Interviewer: The target is a STAS domain-containing protein from an Acidobacteriota bacterium, possibly just one domain of it: MLKVTVERGDRVTTIKLEGKLSGPWVDEAAKVWSDVVGGTAAKDVVVDLSGVTFIDKEGKKLLGQMLGQGAQLRDGRLMTRYIINQLVQEAKDSQKKGA

The starting binder is a nanobody: EVQLVESGGGLVQPGGSLRLSCAASGRTDGILEMAWFRQAPGQEREFVAGINVGDGTTLYADSVRGRFTNSRDNSKNTLYLQMNSLRAEDTAVYYCAAAVRDEDDPDDENNYTEYWGQGTLVTVSS

This is the structural model for those sequences.
Amino acid sequence: MLKVTVERGDRVTTIKLEGKLSGPWVDEAAKVWSDVVGGTAAKDVVVDLSGVTFIDKEGKKLLGQMLGQGAQLRDGRLMTRYIINQLVQEAKDSQKKGA
Amino acid sequence: EVQLVESGGGLVQPGGSLRLSCAASGRTDGILEMAWFRQAPGQEREFVAGINVGDGTTLYADSVRGRFTNSRDNSKNTLYLQMNSLRAEDTAVYYCAAAVRDEDDPDDENNYTEYWGQGTLVTVSS
Repeated sequence: MLKVTVERGDRVTTIKLEGKLSGPWVDEAAKVWSDVVGGTAAKDVVVDLSGVTFIDKEGKKLLGQMLGQGAQLRDGRLMTRYIINQLVQEAKDSQKKGA
Repeated sequence: EVQLVESGGGLVQPGGSLRLSCAASGRTDGILEMAWFRQAPGQEREFVAGINVGDGTTLYADSVRGRFTNSRDNSKNTLYLQMNSLRAEDTAVYYCAAAVRDEDDPDDENNYTEYWGQGTLVTVSS
């Protein structure tokens, strides 16, 4: 289960995620992301992952897309920090292979 | 507030095993996650293994997957790290950490405080 909350500020919009970013919940998070970036530049969006406890393969793909469009991924919990670092490292490894 | 006390560190030969324990006390009903981190001399502290207290979901760093097992005894609020097939690169001070839900906003799991233990030294050397 995933709770998705959007907090719109003057300069930054925050998408808060709480729970598991997996299965059908990835699609729900993707819909929220699409709606937000339809009205706000991705560079002005922060995705708060401090409440996220698990990320499946599709969830990692979605987060990679958000990063690629310029969003900031904010970690706040112990496990979320590792997940973000892993995503960044995987992107570097793909570049080194000439993908 | 939460207090974390690690134990079980020591000197072990390559290929050996150790079991670390982290006893949590205080406001343990608010613990959301517990994890092990480690820091080798001259390096940044790095994630080793974590567990979600609510559903037991675990995560391991790639460097320790298959060798380390993280587990928690809910009745004792104790986190364990079973370390097998130890290597020289596992030498570090191992820290227990907990993310604890803030009382001011109990429904917002994005608001939490981190508590850390003092660390226990693991040395892997022949």

How does it sit on the target?

Designer: Every structure and binding effect here is inferred by computation, not observed. Numbering runs sequentially along each chain, with no antibody scheme.

The binder's framework and its CDR loops cover a helical patch containing target Leu78, Met79, Tyr82 and Ile83. Around it, binder Glu33 and Glu109 form salt bridges with target Arg77, while binder Asp55, Asp108 and Glu114 pair with target Lys20, Lys16 and Arg81, respectively. This is our initial working design. Every edit is to the binder, and each mutant is compared with the current working design.

Interviewer: What does Glu33→Lys do in CDR1?

Designer: It is predicted to destabilize the complex. Besides its salt bridge, the glutamate lies against target Arg77 and Met79 and hydrogen-bonds to the Met79 backbone. The mutant has no reliable placement, but lysine would plausibly repel the arginine and cannot accept that hydrogen bond. Glu33 stays.

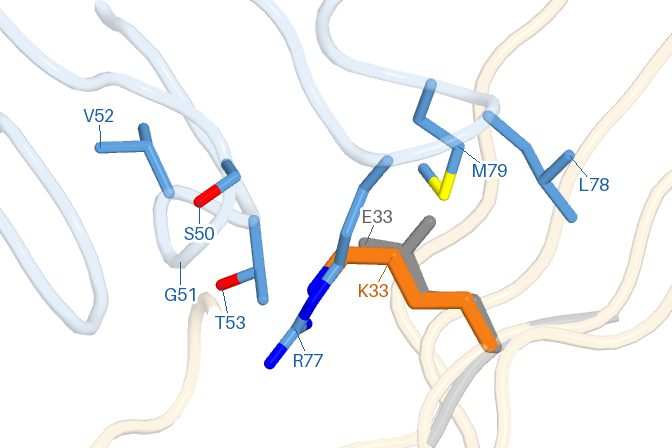
Glu33→Lys overlaid on the working design's pose, with the old side chain gray, the new one orange, and target residues including Arg77, Leu78 and Met79 blue. Each close-up shows one of several predicted models, with close polar atoms joined by dashes; the description keeps to bonds found in a majority of the models.

Interviewer: And Glu114→Val in CDR3?

Designer: Predicted affinity is lower, so the edit is dropped. Valine still touches target Leu78 but cannot keep the salt bridge to target Arg81, which probably contributes. The bridges from binder Glu33 to target Arg77 and binder Asp108 to target Lys16 also go, although the backbone of binder Glu109 gains a hydrogen bond to target Arg77.

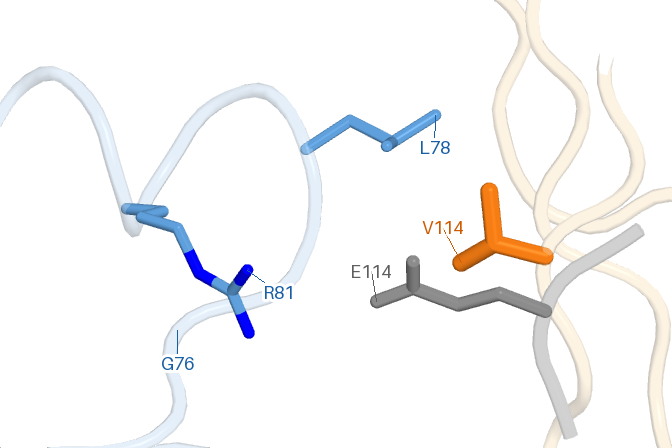
Glu114→Val with target Gly76, Leu78 and Arg81.

Interviewer: What about Thr57→Tyr in CDR2 with Ala99→Met in CDR3?

Designer: The modelled interface improves. Tyr57 keeps threonine's contact with target Phe54 and also reaches Met79, while Met99 keeps alanine's contact with target Leu78 and adds Arg77. Larger side chains seem to cover this largely nonpolar surface better, though neither edit can be credited alone. The gain comes despite binder Leu32 leaving target Arg77, binder Ala97 leaving target Leu78, and binder Glu33 losing its salt bridge. Both edits enter the working design.

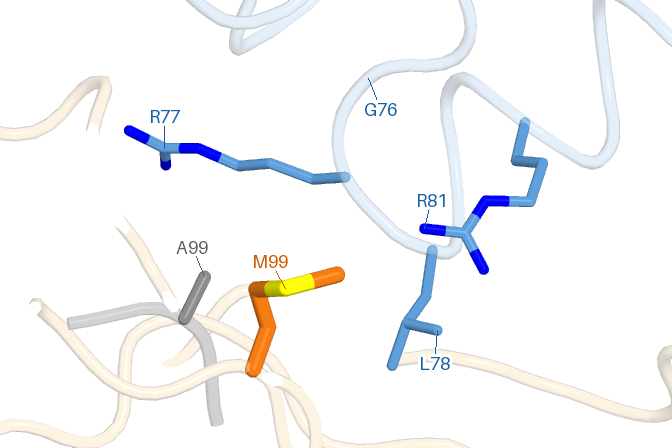
Ala99→Met with target Gly76, Arg77, Leu78 and Arg81.

Interviewer: How do Ala98→Pro and Asn110→Asp fare, both in CDR3?

Designer: Predicted binding is greatly reduced, and neither is kept. Ala98 only grazes target Leu78, while Asn110 hydrogen-bonds to target Glu18. Proline could distort the base of the loop, and aspartate would put a negative charge beside that glutamate. With no dependable model of this complex, either or both could be responsible.

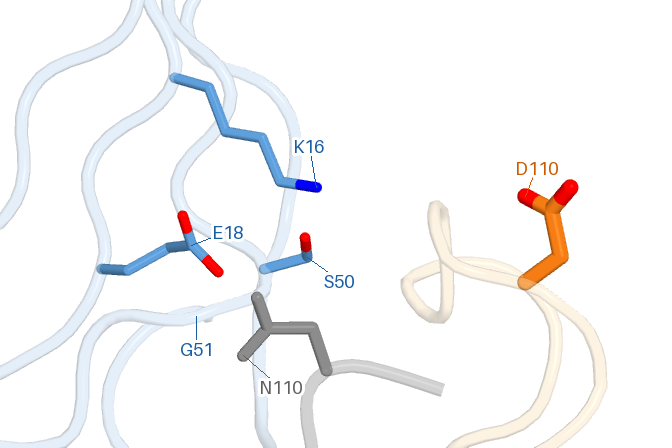
Asn110→Asp overlaid on the working design's pose, with target Lys16, Glu18, Ser50 and Gly51.

Interviewer: Suppose Glu33→Ile comes with Tyr57→Phe?

Designer: Predicted affinity decreases sharply, so the pair is set aside. In the working design, Glu33 hydrogen-bonds to the backbone of target Leu78 and Met79, which isoleucine's side chain cannot do. Phenylalanine retains the ring that meets target Phe54 and Met79, so it looks the milder edit. That remains an inference, since the edits come together and the mutant's position is uncertain.

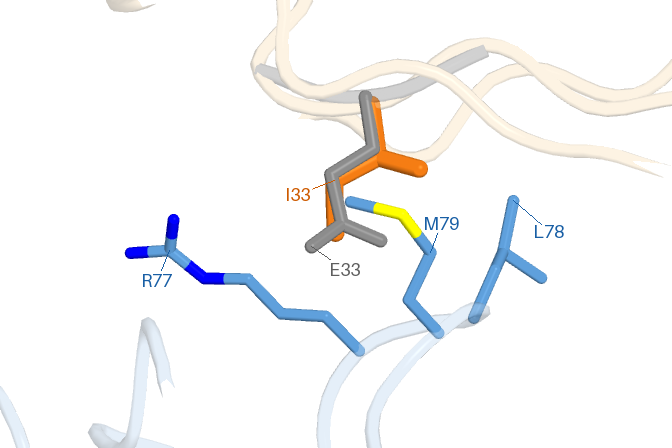
Glu33→Ile overlaid on the working design's pose, with target Arg77, Leu78 and Met79.

Interviewer: What happens with Asp55→Glu in CDR2?

Designer: Predicted binding is essentially unchanged. Aspartate only just reaches target Lys20 in the working design, whereas the longer glutamate forms a salt bridge with it. Meanwhile, binder Phe47 loses contact with target Met79. An added salt bridge need not bring a net gain, and Asp55 stays.

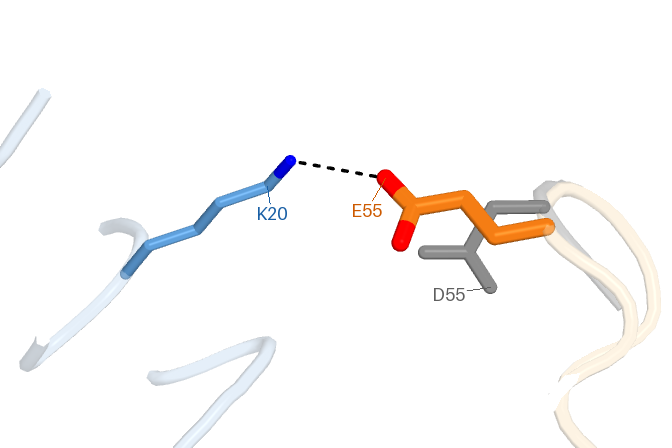
Asp55→Glu with target Lys20.

Interviewer: And Glu33→Met together with Tyr112→Arg in CDR3?

Designer: They are predicted to destabilize the complex severely and are discarded. No convincing arrangement emerges, so the old contacts are our only guide. Methionine lacks the carboxylate that bonds to the target backbone. Tyr112 rests against target Gly76 and Arg77 and hydrogen-bonds to the backbone of Ser50 and Arg77, so an arginine there could both disturb the fit and repel its neighbour.

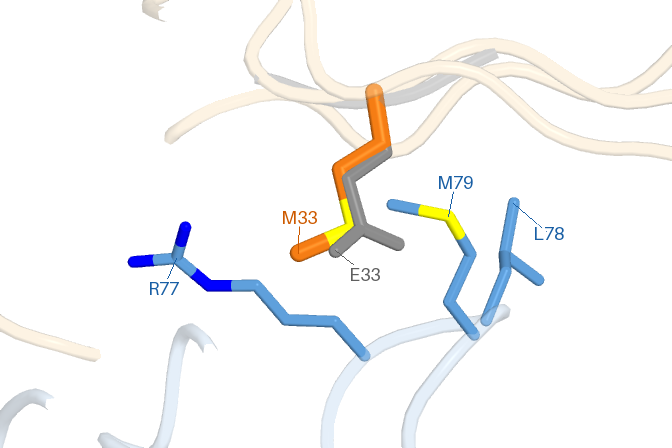
Glu33→Met overlaid on the working design's pose, with target Arg77, Leu78 and Met79.

Interviewer: What does Thr113→Ile do in CDR3?

Designer: Predicted affinity increases, and Ile113 joins the working design. Neither side chain makes a lasting contact with the target. Next door, binder Tyr112 trades its hydrogen bond to the backbone of target Arg77 for one to the side chain, and binder Arg101 comes near that same positive charge. The effect may be indirect, through the shape of the loop, but the contacts don't settle it.

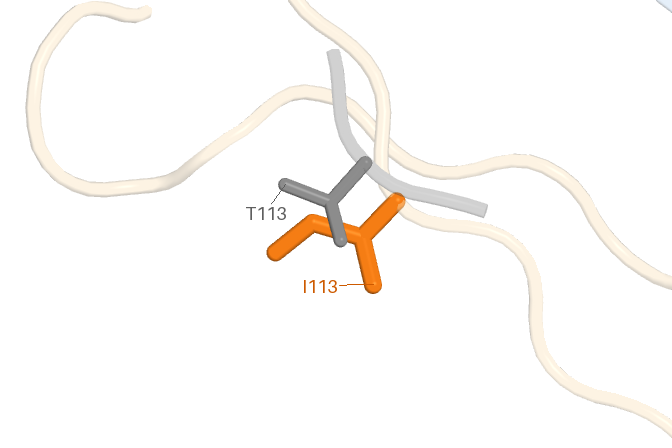
Thr113→Ile, with no target residue near enough to draw.

Interviewer: How about Gly54→Ala in CDR2 with Asn111→Ser in CDR3?

Designer: Predicted binding is improved, and both are carried forward. Neither position steadily touches the target before or after. The only new feature is binder Glu109 approaching the like-charged target Glu18, so the contacts don't explain the gain.

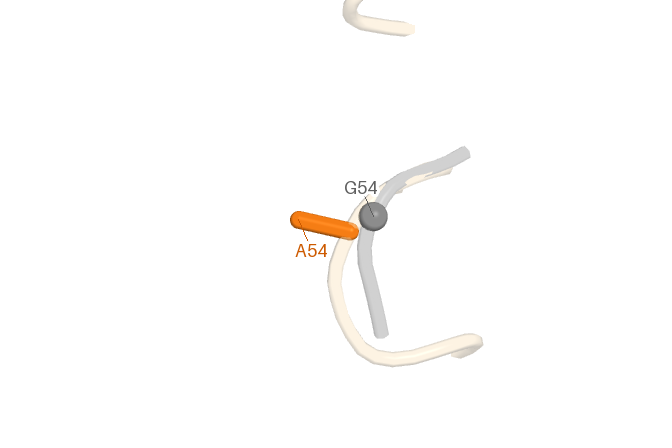
Gly54→Ala, with no target residue near enough to draw.

Interviewer: What comes of Glu33→Leu with Asp55→Tyr?

Designer: Predicted affinity is far lower, and the working design stands. The mutant cannot be placed with confidence. Leucine could offer packing but not glutamate's hydrogen bonds to the target backbone, and tyrosine cannot form the salt bridge that Asp55 now makes with target Lys20. Both losses may count.

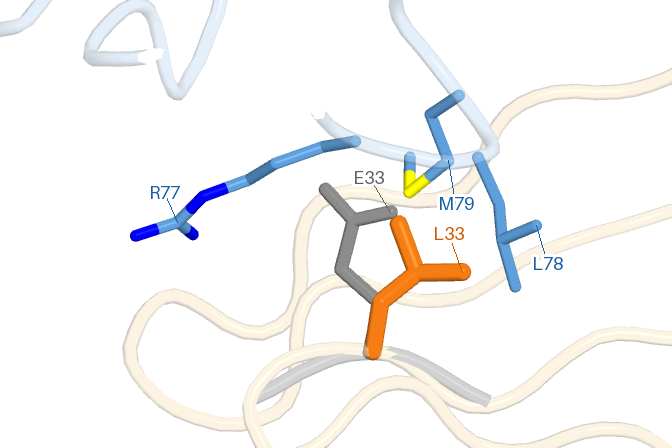
Glu33→Leu overlaid on the working design's pose, with target Arg77, Leu78 and Met79.

Interviewer: And Tyr112→His by itself?

Designer: The modelled interface deteriorates. Histidine still leans on target Arg77, but loses tyrosine's hydrogen bonds to that residue and to the target Ser50 backbone, along with the contact with target Gly76. The smaller ring apparently cannot span the site. Binder Asp108 regains its bridge to target Lys16 and binder Arg101 no longer sits close to target Arg77, but these don't compensate. Tyr112 stays.

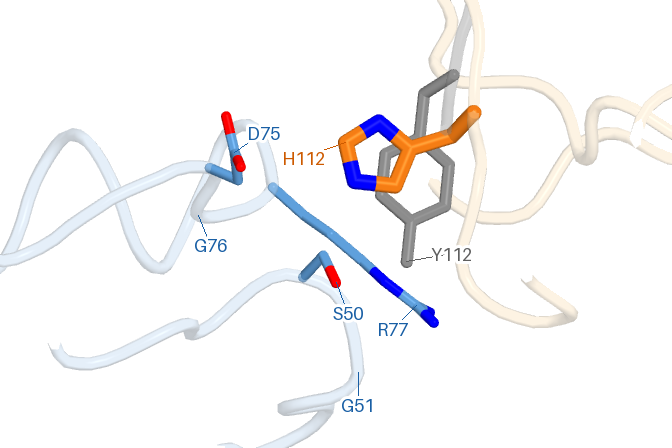
Tyr112→His with target residues including Ser50, Gly76 and Arg77.

Interviewer: What about Asp29→Ser in CDR1 and Val53→Ala in CDR2?

Designer: Predicted affinity is about the same. Neither position has a persistent target contact in either version, and binder Tyr57 slips off target Met79 without an evident net cost. The edits are not adopted.

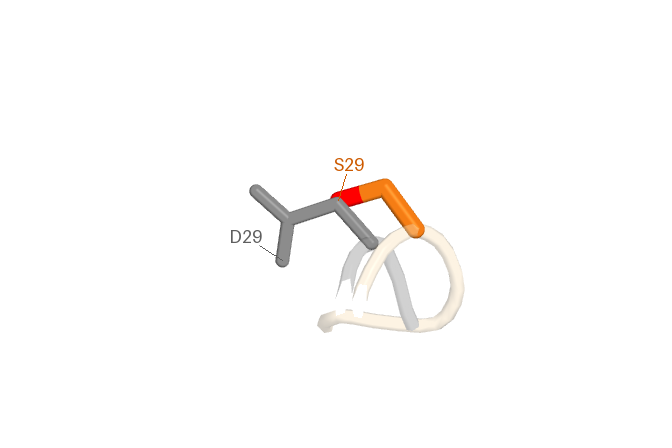
Asp29→Ser, with no target residue near enough to draw.

Interviewer: How does Glu33→Gly do alongside Gly50→Val in CDR2?

Designer: Predicted binding is much reduced, so both are left behind. Glycine removes all of Glu33's side-chain contacts. Binder Gly50 just brushes target Met79, and a valine there might crowd it. The mutant has no trustworthy bound structure to distinguish these explanations.

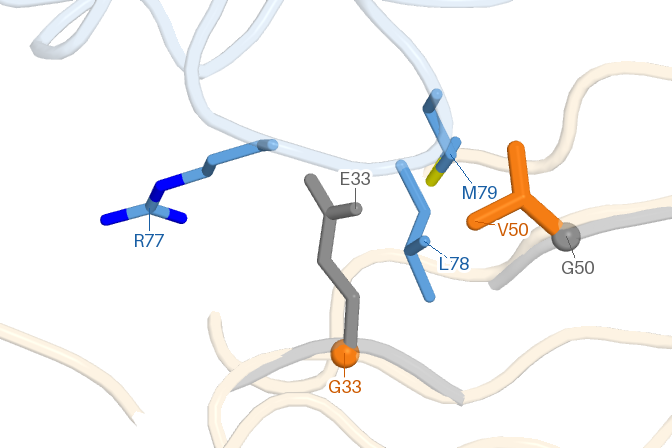
Glu33→Gly and Gly50→Val overlaid on the working design's pose, with target Arg77, Leu78 and Met79.

Interviewer: What does Tyr112→Ser give?

Designer: Lower predicted affinity, so tyrosine is retained. Serine hydrogen-bonds to the backbone of target Gly76, but the ring's packing and the bonds to target Ser50 and Arg77 are gone. Binder Arg101 again ends up clear of target Arg77. A hydroxyl seems insufficient without the ring that positions it.

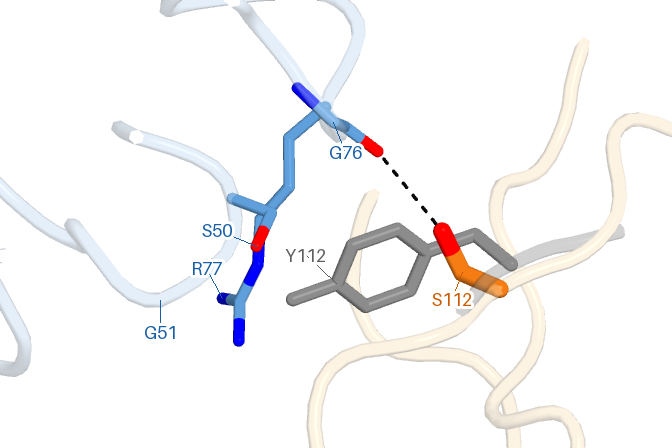
Tyr112→Ser with target Ser50, Gly51, Gly76 and Arg77.

Interviewer: And Leu32→Lys with Glu33→Lys, side by side in CDR1?

Designer: The pair is predicted to destabilize the complex greatly and is not taken up. Both original residues lie against target Arg77. Where the mutant would sit is unclear, but the lysines would probably bring positive charge to that arginine while giving up Glu33's hydrogen bonds.

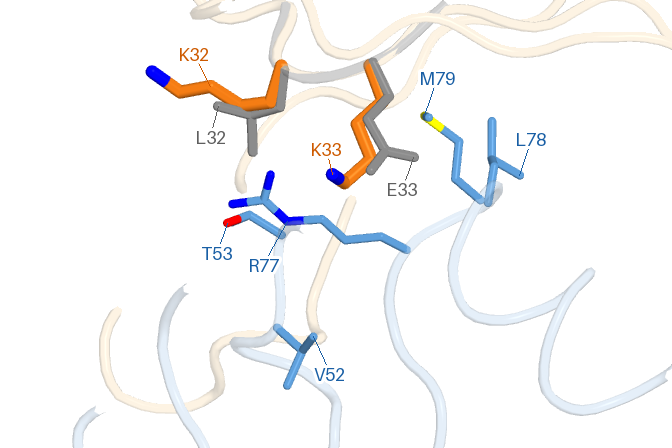
Leu32→Lys and Glu33→Lys overlaid on the working design's pose, with target residues including Arg77, Leu78 and Met79.

Interviewer: What about Glu33→Ser with Glu109→Tyr in CDR3?

Designer: Predicted affinity decreases steeply, and neither edit is kept. Replacing Glu109 might ease repulsion from target Glu18, but tyrosine adds bulk, and serine is probably too short to reach the backbone that Glu33 bonds to. The modelled placement is too uncertain to confirm any of this.

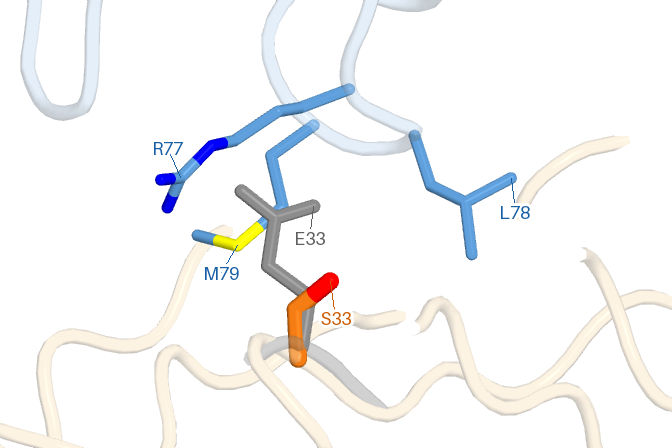
Glu33→Ser overlaid on the working design's pose, with target Arg77, Leu78 and Met79.

Interviewer: How do Asn110→His and Tyr112→Asp fare together?

Designer: The modelled interface deteriorates badly, and the mutant is dropped. Asn110 hydrogen-bonds to target Glu18 and nestles against target Ser50 and Gly51, whereas histidine only skims Ser50. Asp112 makes a salt bridge with target Arg77 in place of tyrosine's packing and hydrogen bonds. That charge pair apparently cannot make up for the combined losses.

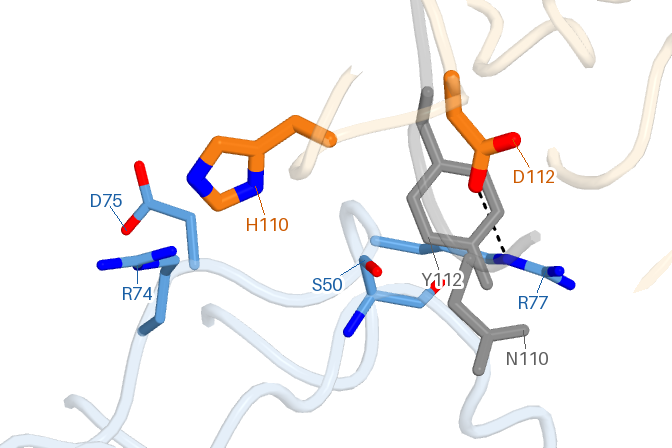
Asn110→His and Tyr112→Asp, with the earlier binder overlaid on the mutant's pose, beside target Ser50, Arg74, Asp75 and Arg77.

Interviewer: Which design comes out best overall?

Designer: The one carrying Gly54→Ala, Thr57→Tyr, Ala99→Met, Asn111→Ser and Thr113→Ile. Its predicted binding is much improved over the start, and its interface is modelled with confidence.

Its sequence is: EVQLVESGGGLVQPGGSLRLSCAASGRTDGILEMAWFRQAPGQEREFVAGINVADGYTLYADSVRGRFTNSRDNSKNTLYLQMNSLRAEDTAVYYCAAMVRDEDDPDDENSYIEYWGQGTLVTVSS

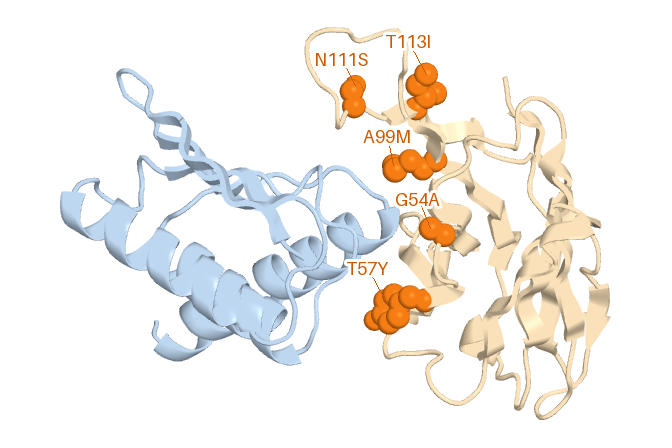
The whole final complex, with the target pale blue, the binder pale orange, and side chains that differ from the start as orange spheres.

Interviewer: So what does this target want from a binder?

Designer: The predictions favor nonpolar and aromatic cover over target Phe54, Leu78, Met79, Tyr82 and Ile83. Binder Phe37, Phe47 and Leu59 supply it, together with the jointly introduced Tyr57 and Met99.

They also favor glutamate at binder position 33. Its hydrogen bonds go to the start of a target helix, where exposed backbone amides suit a carboxylate, and they persist when its salt bridge does not. Every mutant replacing it has lower predicted affinity, although only lysine appears as a lone edit.

In CDR3, the predictions prefer Tyr112 spanning target Ser50, Gly76 and Arg77, and Glu114 paired with target Arg81. They probably prefer Asn110 beside target Glu18 too, though that evidence comes from paired edits. Loop positions outside the interface can also help, for reasons that remain unclear.

They disfavor lysine at binder position 33, smaller side chains at 112, and giving up well-fitted packing and hydrogen bonds for a new salt bridge.